The starting design is a 65-residue minibinder that lays its strands against a partly helical patch on a Hedgehog/Intein (Hint) domain-containing protein from Alphaproteobacteria.

Target, possibly one domain of the protein: MKPNTVGCVSGKTPQTGQYAPYANRDTGLLKGTTLLTLEGEMPVEFINVGDKVITRDSGITRILHIQRSTRLVHTIELAAGSLGHTRPERDVVLAGDQMCLIRDWRAQAMFGADRALVAARTLVDGEFIRDQGMQEQTLFQFFCDGPHILYADGLEVSTADGARARGQVLHAA

Starting design: QPANLRPRRLRAGDHEVLAFVDEENNVGYRTVPYKDYIYYVRLSFDPETRLITGIKPLERRPASQ

Predicted starting complex, target first:
Amino acid sequence: MKPNTVGCVSGKTPQTGQYAPYANRDTGLLKGTTLLTLEGEMPVEFINVGDKVITRDSGITRILHIQRSTRLVHTIELAAGSLGHTRPERDVVLAGDQMCLIRDWRAQAMFGADRALVAARTLVDGEFIRDQGMQEQTLFQFFCDGPHILYADGLEVSTADGARARGQVLHAA
Amino acid sequence: QPANLRPRRLRAGDHEVLAFVDEENNVGYRTVPYKDYIYYVRLSFDPETRLITGIKPLERRPASQ
Repeated sequence: MKPNTVGCVSGKTPQTGQYAPYANRDTGLLKGTTLLTLEGEMPVEFINVGDKVITRDSGITRILHIQRSTRLVHTIELAAGSLGHTRPERDVVLAGDQMCLIRDWRAQAMFGADRALVAARTLVDGEFIRDQGMQEQTLFQFFCDGPHILYADGLEVSTADGARARGQVLHAA
Repeated sequence: QPANLRPRRLRAGDHEVLAFVDEENNVGYRTVPYKDYIYYVRLSFDPETRLITGIKPLERRPASQ
């Protein structure tokens, strides 16, 4: 280890300010959603700072910060299997701006690619993926050492500090 | 009368796809092969940016039939 960092990283003021820009986005996992951790699938409301989660892009990483809020959010319901091949594993609700990995015909149709991240609201089809409007929900935003792709009820979903642009082709990890 | 569709590029992030566009309704149509099927899909888009804002499957047909 080489001490070549200038400044007091560990001595900085409370870090809630650096996460505050994400608090008002319709991103994050809703109460009752399970996240894949090293200990198995855990409801998001029981996950603590320091817990290890499984990521698609980087293997295992730690949760460094969690923001919880209860407010009206744009809510999208995805029926079990609606994204193909048993994904999600059960009916799941997502915030409208939550970025999800698509790996089926949708990725080809929208991006000409095998895999891409898109906002949940873009996936609404009126049959199996339904817009439920604004509903009061409890959101959990998880932050790691940077952006990651997590597993939520079988869906691959981005952390709140991940890409916000419409459509991002995903490199093979 | 049937609408006349025009080929236009629609944007998805850094990528573009060619779709047959109904400019009056800001929707484009594409066919894409995936596995053993050809999918016919409708893409909604923002007319100012041409960014794709939605996707709906209209039909799926077996390939090579």

The binder's Tyr34, Tyr39, Val41, Ile55 and Pro57 gather around target Trp105. Binder Arg30, Val32 and Ile52 meet the target stretch from Gln108 to Met110, while binder Ala12 and Val17 cover target Phe111, and binder His15 rests on target Val169.

All structures and outcomes here are computed rather than measured, with each effect coming from a comparison of predicted interfaces. Each trial makes substitutions in the template, the best design so far, and is judged against it.

## Trial 1: I55R

Binder Ile55, on strand 5, lies against target Trp105, Arg106 and Met110. For the I55R variant, predicted affinity falls sharply relative to the template. The model cannot place it reliably. Arginine probably suits this site poorly because it brings a positive charge between hydrophobic side chains and close to another arginine.

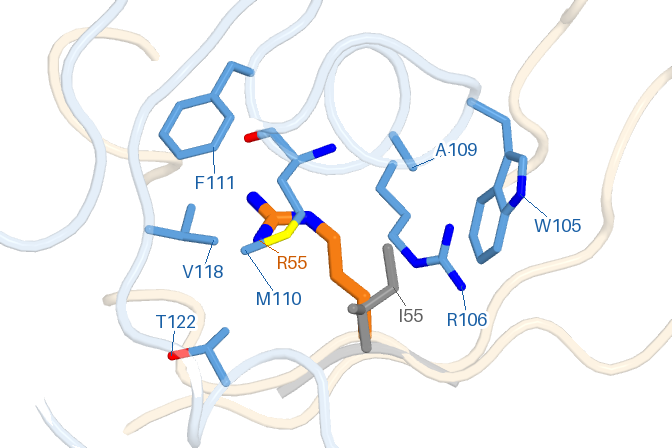
I55R laid onto the template's pose near target Trp105, Arg106 and Met110, with the old side chain gray, the new one orange and target residues blue. Each close-up shows one of several predicted models, with close polar atoms joined by dashes; the text counts only contacts that most of the models share.

## Trial 2: V41K and I55T

Binder Val41, on strand 4, shares target Trp105 with binder Ile55. With V41K and I55T together, modelled binding worsens greatly. No dependable complex emerges. Both substitutions make the tryptophan's surroundings more polar, a likely cost, though their effects cannot be separated.

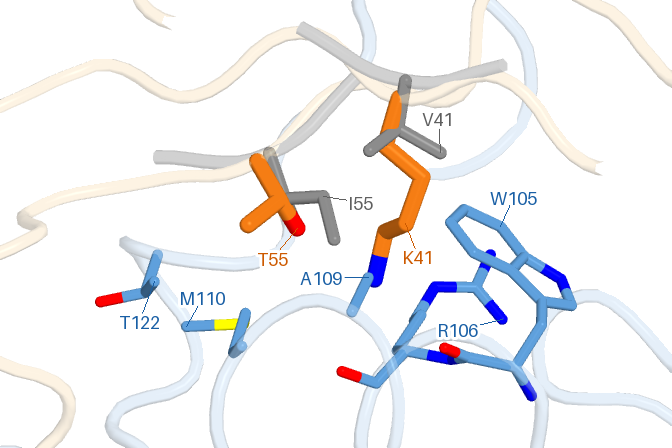
V41K and I55T laid onto the template's pose near target Trp105, Arg106 and Met110.

## Trial 3: A12F and T53S

Binder Ala12, on strand 1, contacts target Phe111, and binder Thr53, on strand 5, grazes target Thr122. By the model's reckoning, the variant is a weaker binder than the template. Its placement is uncertain, so the contacts offer no explanation.

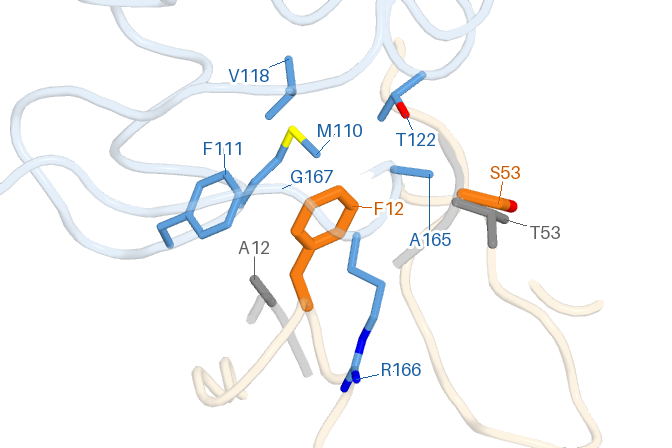
A12F and T53S with target Met110, Phe111, Val118 and Thr122.

## Trial 4: V17R and V32T

Binder Val17, on strand 2, sits against target Phe111, and binder Val32, on strand 3, against target Gln108 and Ala109. The variant is predicted to associate far less readily than the template. It has no clear binding position. Adding a charge and a hydroxyl plausibly spoils these nonpolar contacts, but either substitution could be responsible.

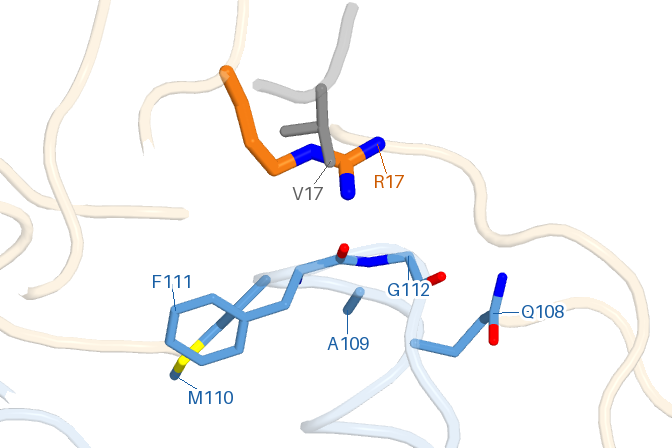
V17R with target Ala109, Met110 and Phe111.

## Trial 5: S44T

Binder Ser44, on strand 4, has no consistent contact with the target. S44T against the template is roughly a tie in predicted binding, and the template is kept. Threonine also fails to engage the target, which probably explains why its extra methyl group matters little.

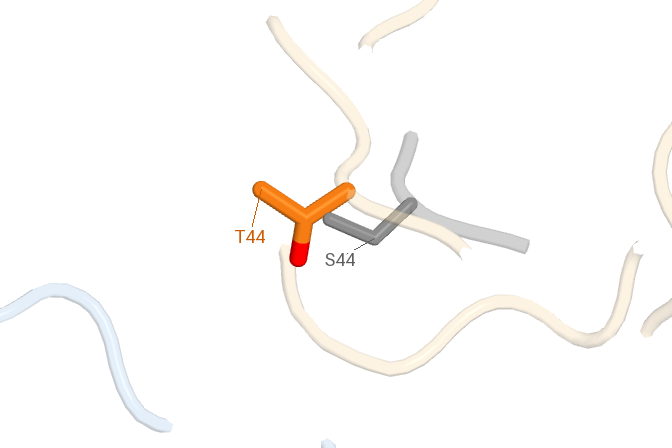
S44T, with no target residue close enough to draw.

## Trial 6: R30I and Y39T

Binder Arg30, on strand 3, hydrogen-bonds to the backbone of target Ala109, and binder Tyr39, on strand 4, leans on target Trp105. For this variant, computed affinity drops far below the template's. The model settles on no trustworthy arrangement. Isoleucine's side chain cannot donate the hydrogen bond, and threonine offers much less surface than an aromatic ring, so both may contribute.

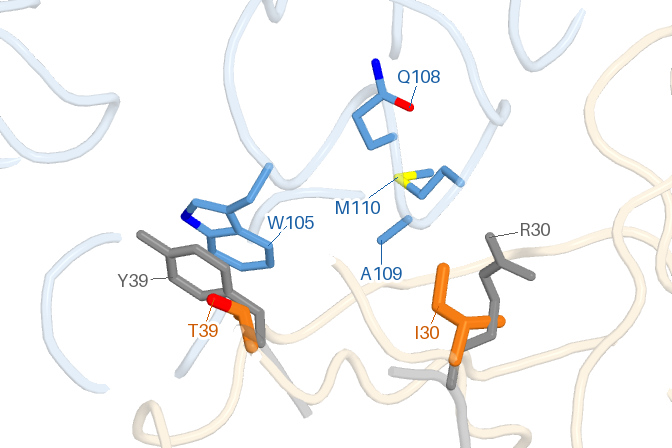
R30I and Y39T laid onto the template's pose near target Trp105 and Ala109.

## Trial 7: A12Q and Y34R

Binder Ala12 touches target Phe111, while binder Tyr34, on strand 3, covers target Asp104 and Trp105. With both replaced, predicted binding worsens greatly. The complex is too uncertain to inspect. Losing an aromatic partner for the tryptophan is a plausible cause, although the glutamine may share the blame.

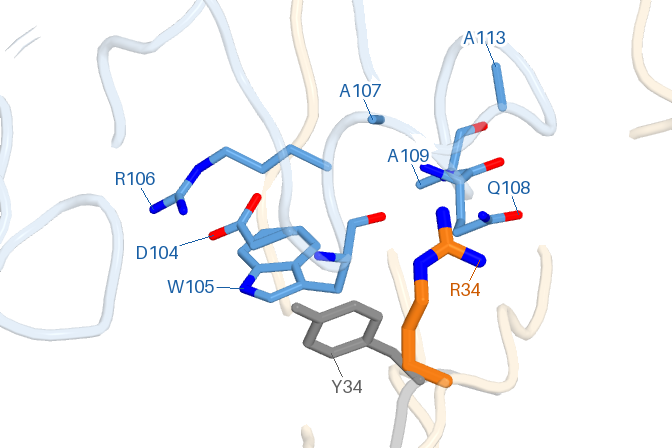
Y34R laid onto the template's pose near target Asp104, Trp105 and Gln108.

## Trial 8: I52W

Binder Ile52 reaches from a loop to target Met110. The model rates I52W a weaker binder than the template. It finds no reliable placement. Since tryptophan is also hydrophobic, the problem may be the size or shape of its rigid ring system.

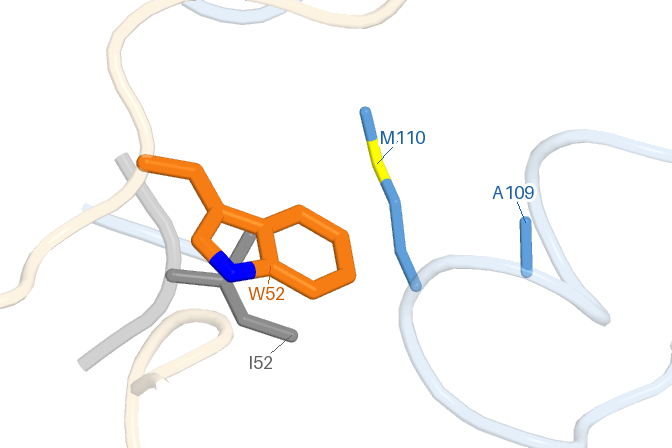
I52W with target Ala109 and Met110.

## Trial 9: I55M and K56R

Binder Ile55 nestles among target Trp105, Arg106 and Met110, and its strand neighbour Lys56 brushes target Asp125. The variant is expected to associate much less readily than the template. Its contacts cannot be read with confidence. Both substitutions preserve general chemical character, so shape may matter, perhaps isoleucine's branching, though neither change is tested alone.

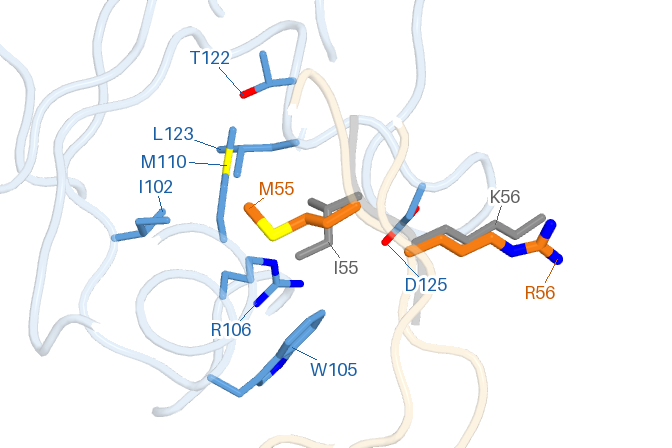
I55M and K56R with target Trp105, Arg106, Met110 and Asp125.

## Trial 10: A12L and V17F

Binder Ala12 and Val17 both meet target Phe111. Comparing the variant with the template gives a large predicted advantage to the template. No convincing complex forms in the model. Enlarging both side chains at once may crowd the target's ring.

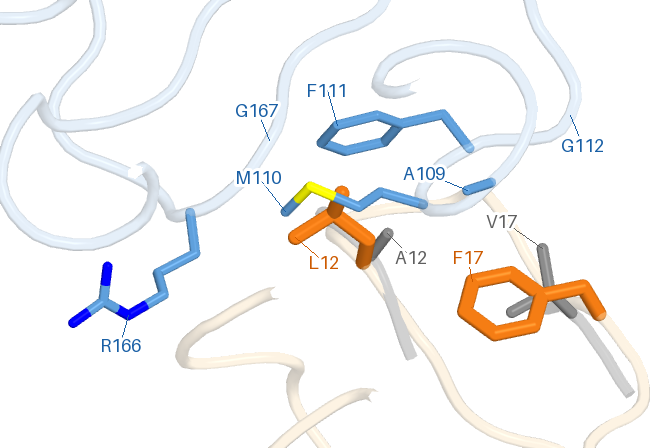
A12L and V17F laid onto the template's pose near target Met110 and Phe111.

## Trial 11: A12Y and T53S

Binder Ala12 rests on target Phe111, and binder Thr53 only just reaches target Thr122. For this variant, predicted affinity stays about level, and the template is kept.

Binder Tyr12 spreads across target Met110, Phe111, Val118 and Thr122, hydrogen-bonding to Thr122 and the backbone of Ala119. Binder Ser53 skims target Arg121 and Thr122, and binder Ile55 gains a backbone-to-backbone hydrogen bond with the latter. However, binder Val17 loses target Phe111 and binder Ile52 loses target Met110, which may cancel the gains. This variant differs from that of trial 3 only by the tyrosine hydroxyl, suggesting that a large ring is better tolerated here when it can hydrogen-bond.

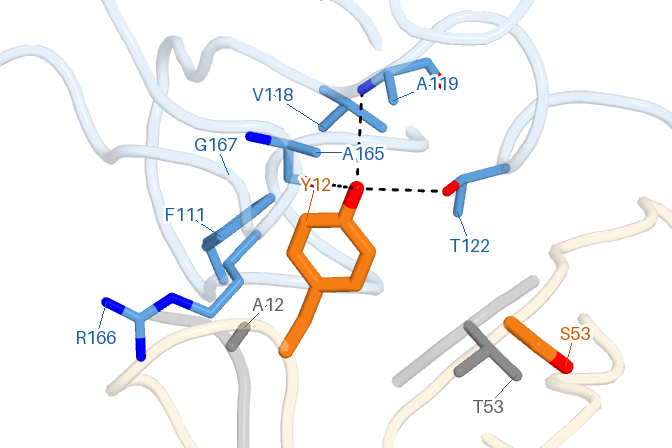
A12Y and T53S with target Phe111, Val118, Ala119 and Thr122.

## Trial 12: H15N

Binder His15, on strand 2, lies against target Val169. With H15N, modelled binding improves greatly, and the variant becomes the template. Binder Asn15 keeps that contact and adds a hydrogen bond to the backbone of target Phe111. Its compact amide probably fits better against the main chain, securing the edge of the hydrophobic patch.

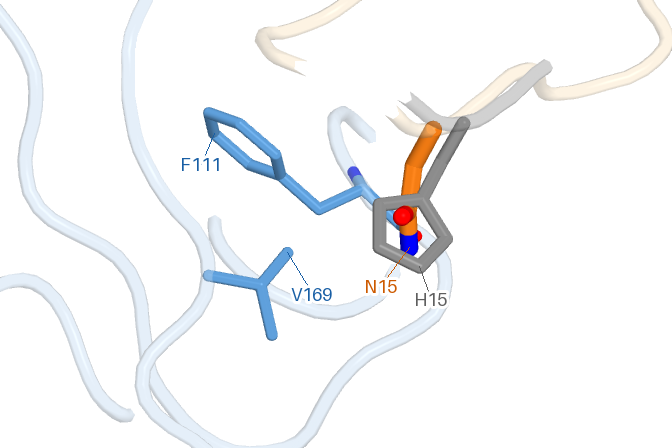
H15N with target Phe111 and Val169.

## Trial 13: R30L and I55Q

In the new template, binder Arg30 still hydrogen-bonds to the backbone of target Ala109. Binder Ile55 contacts target Trp105, Arg106 and Met110 and pairs backbones with target Thr122. By the model's reckoning, the variant is a far weaker binder than the template. Its position is unresolved. A hydrogen-bond donor becomes nonpolar and a hydrophobic contact becomes polar, and either mismatch could account for the result.

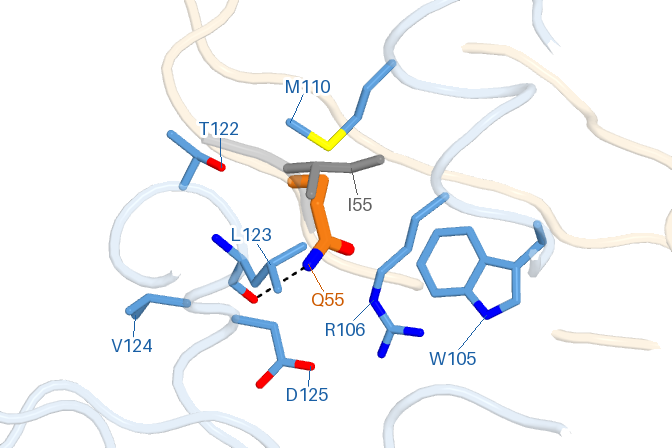
I55Q with target Trp105, Arg106, Met110 and Thr122.

## Trial 14: K35E

Binder Lys35, in a loop, makes glancing contact with target His85. The K35E variant is predicted to associate less readily than the template. Glutamate touches the histidine just as lightly, and binder Val32 gains contact with target Gln108. Meanwhile, target Arg166 loses its backbone hydrogen bond to binder Gly13 and its contact with binder Leu51. The charge reversal may shift how the binder sits, as the local contact explains little.

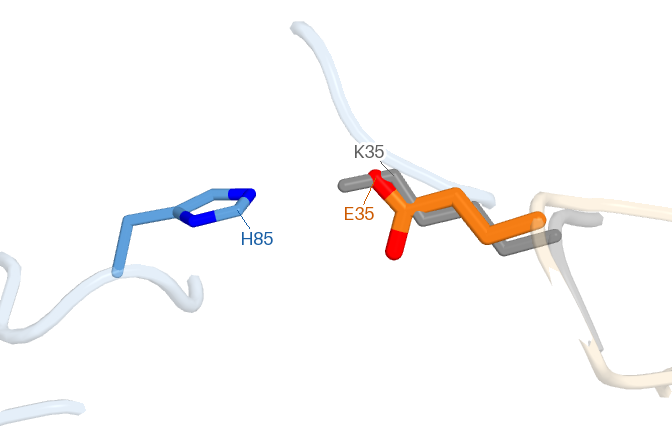
K35E with target His85.

## Trial 15: V17T and L51I

Binder Val17 sits against target Met110 and Phe111, and binder Leu51, in a loop, against target Arg166. In predicted binding, the advantage goes to the template. Binder Ile51 keeps the arginine contact, but Thr17 only grazes target Ala109 and Met110. Binder Asn15 loses target Val169, while binder Val32 gains target Gln108. Threonine's hydroxyl probably loosens the fit against the hydrophobic patch, though L51I may also contribute.

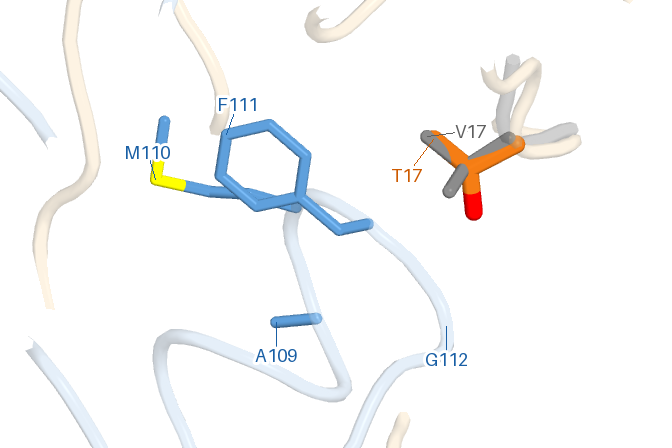
V17T with target Ala109, Met110 and Phe111.

## Trial 16: D14W and Y34R

Binder Asp14, in a loop, forms a salt bridge with target Arg166. Binder Tyr34 covers target Asp104 and Trp105 and hydrogen-bonds to the backbone of target Arg103. For this variant, computed affinity falls steeply relative to the template. No reliable complex is found. Losing the salt bridge or the ring could explain this, and Y34R also features in trial 7, though never alone.

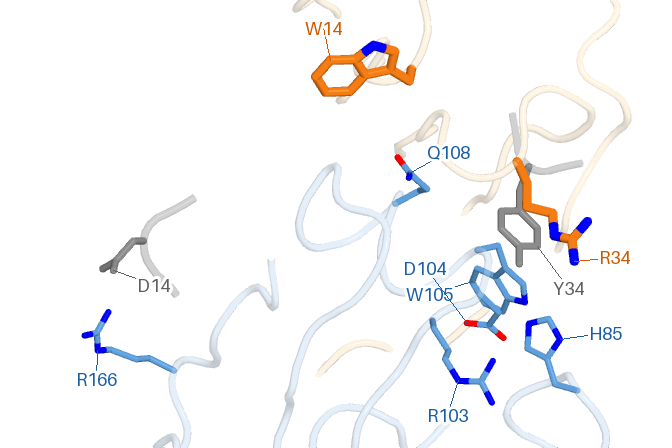
D14W and Y34R laid onto the template's pose near target Arg103, Asp104, Trp105 and Arg166.

## Trial 17: V32Y and I52V

Binder Val32 touches target Ala109, and binder Ile52 touches target Met110. With both substitutions, predicted binding worsens greatly. The model cannot seat the variant with any certainty. Tyrosine may be too large against the target helix, valine may be too short to reach the methionine, or both.

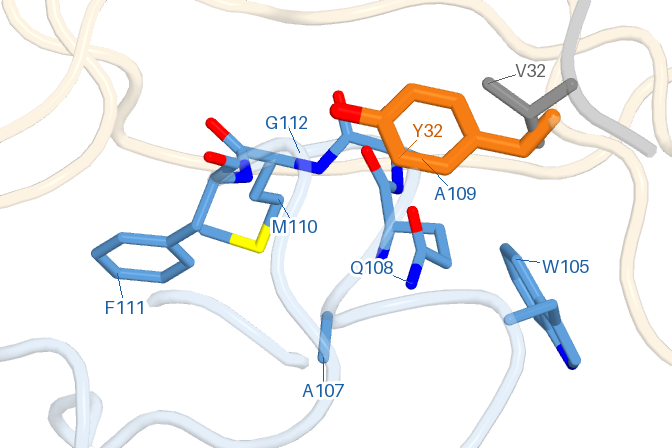
V32Y laid onto the template's pose near target Gln108, Ala109 and Met110.

## Trial 18: F20D and L43F

Binder Phe20, on strand 2, has no lasting target contact, and binder Leu43, on strand 4, lightly brushes target Ala109 and Met110. The model rates the variant a stronger binder than the template, so both substitutions are carried forward alongside H15N.

Binder Phe43 now rests against target Ala109, while Asp20 on the binder remains unengaged. Binder Ala12 gains contact with target Met110. Binder Asn15 moves its hydrogen bond from the backbone of target Phe111 to that of Met110, and lies against Phe111 instead of Val169. Binder Val17 loses target Phe111. The larger ring at position 43 plausibly fills a gap over the helix, but neither substitution can be credited alone.

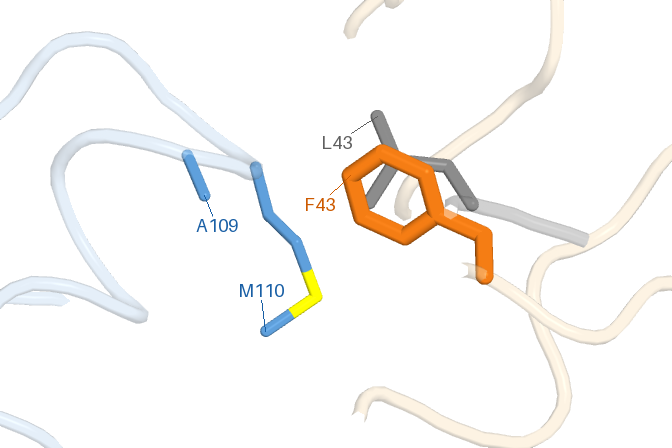
L43F with target Ala109 and Met110.

## Trial 19: A3E

Binder Ala3 lies in a loop near the amino terminus, without persistent target contact. The A3E variant is expected to associate about as readily as the template, which is kept. Glutamate finds no steady partner either, so its charge probably has little bearing on the interface.

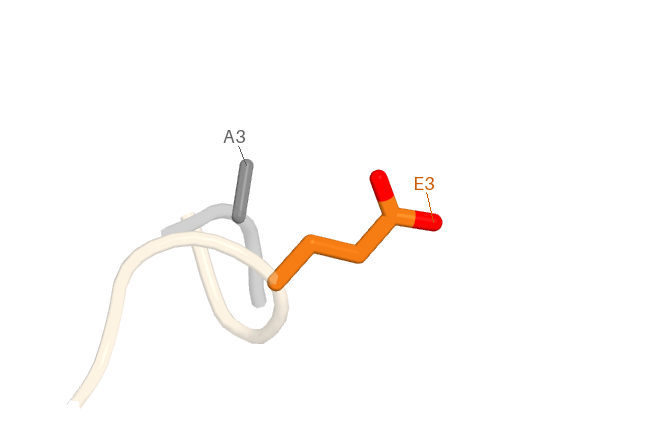
A3E, with no target residue close enough to draw.

## The final design and what the target wants

The best design overall comes from trial 18. It carries H15N, F20D and L43F and is predicted to bind far better than the starting design, with a confidently modelled interface.

Final design: QPANLRPRRLRAGDNEVLADVDEENNVGYRTVPYKDYIYYVRFSFDPETRLITGIKPLERRPASQ

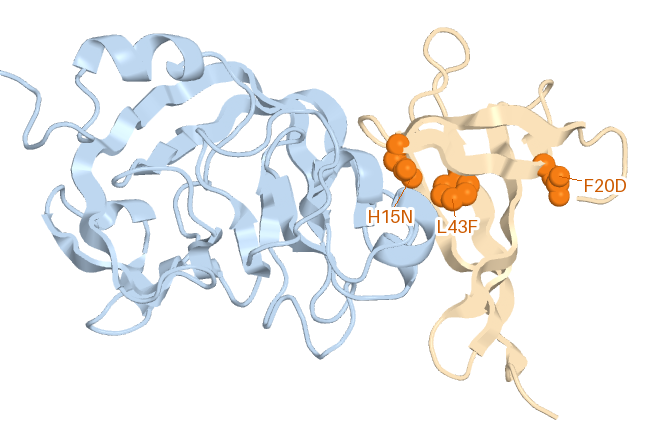
The whole final complex, with the target pale blue, the binder pale orange and side chains that differ from the start as orange spheres.

The predictions favor a closely fitted hydrophobic face over target Trp105, Ala109, Met110 and Phe111. The tryptophan is held by aromatic and aliphatic side chains at binder Tyr34, Tyr39, Val41, Ile55 and Pro57. Binder Ala12, Val17, Val32 and Ile52 supply small or branched nonpolar side chains for the rest of the patch, joined by the ring of Phe43.

Around this core, the predictions favor hydrogen bonds to the target's backbone: binder Asn15 to target Met110, Arg30 to target Ala109, Tyr34 to target Arg103, and the main chain of Ile55 to target Val124. Asparagine at position 15 is the only gain traced to a single substitution. Complementary charges complete the interface, with binder Asp14 meeting target Arg166 and binder Lys56 meeting target Glu127.

The predictions disfavor arginine at binder position 55, tryptophan at 52 and glutamate at 35, each tested alone. Paired substitutions also argue, less directly, against other replacements of binder Ile55, against removing Arg30 or Tyr34, and against polar or bulky side chains at positions 17 and 32.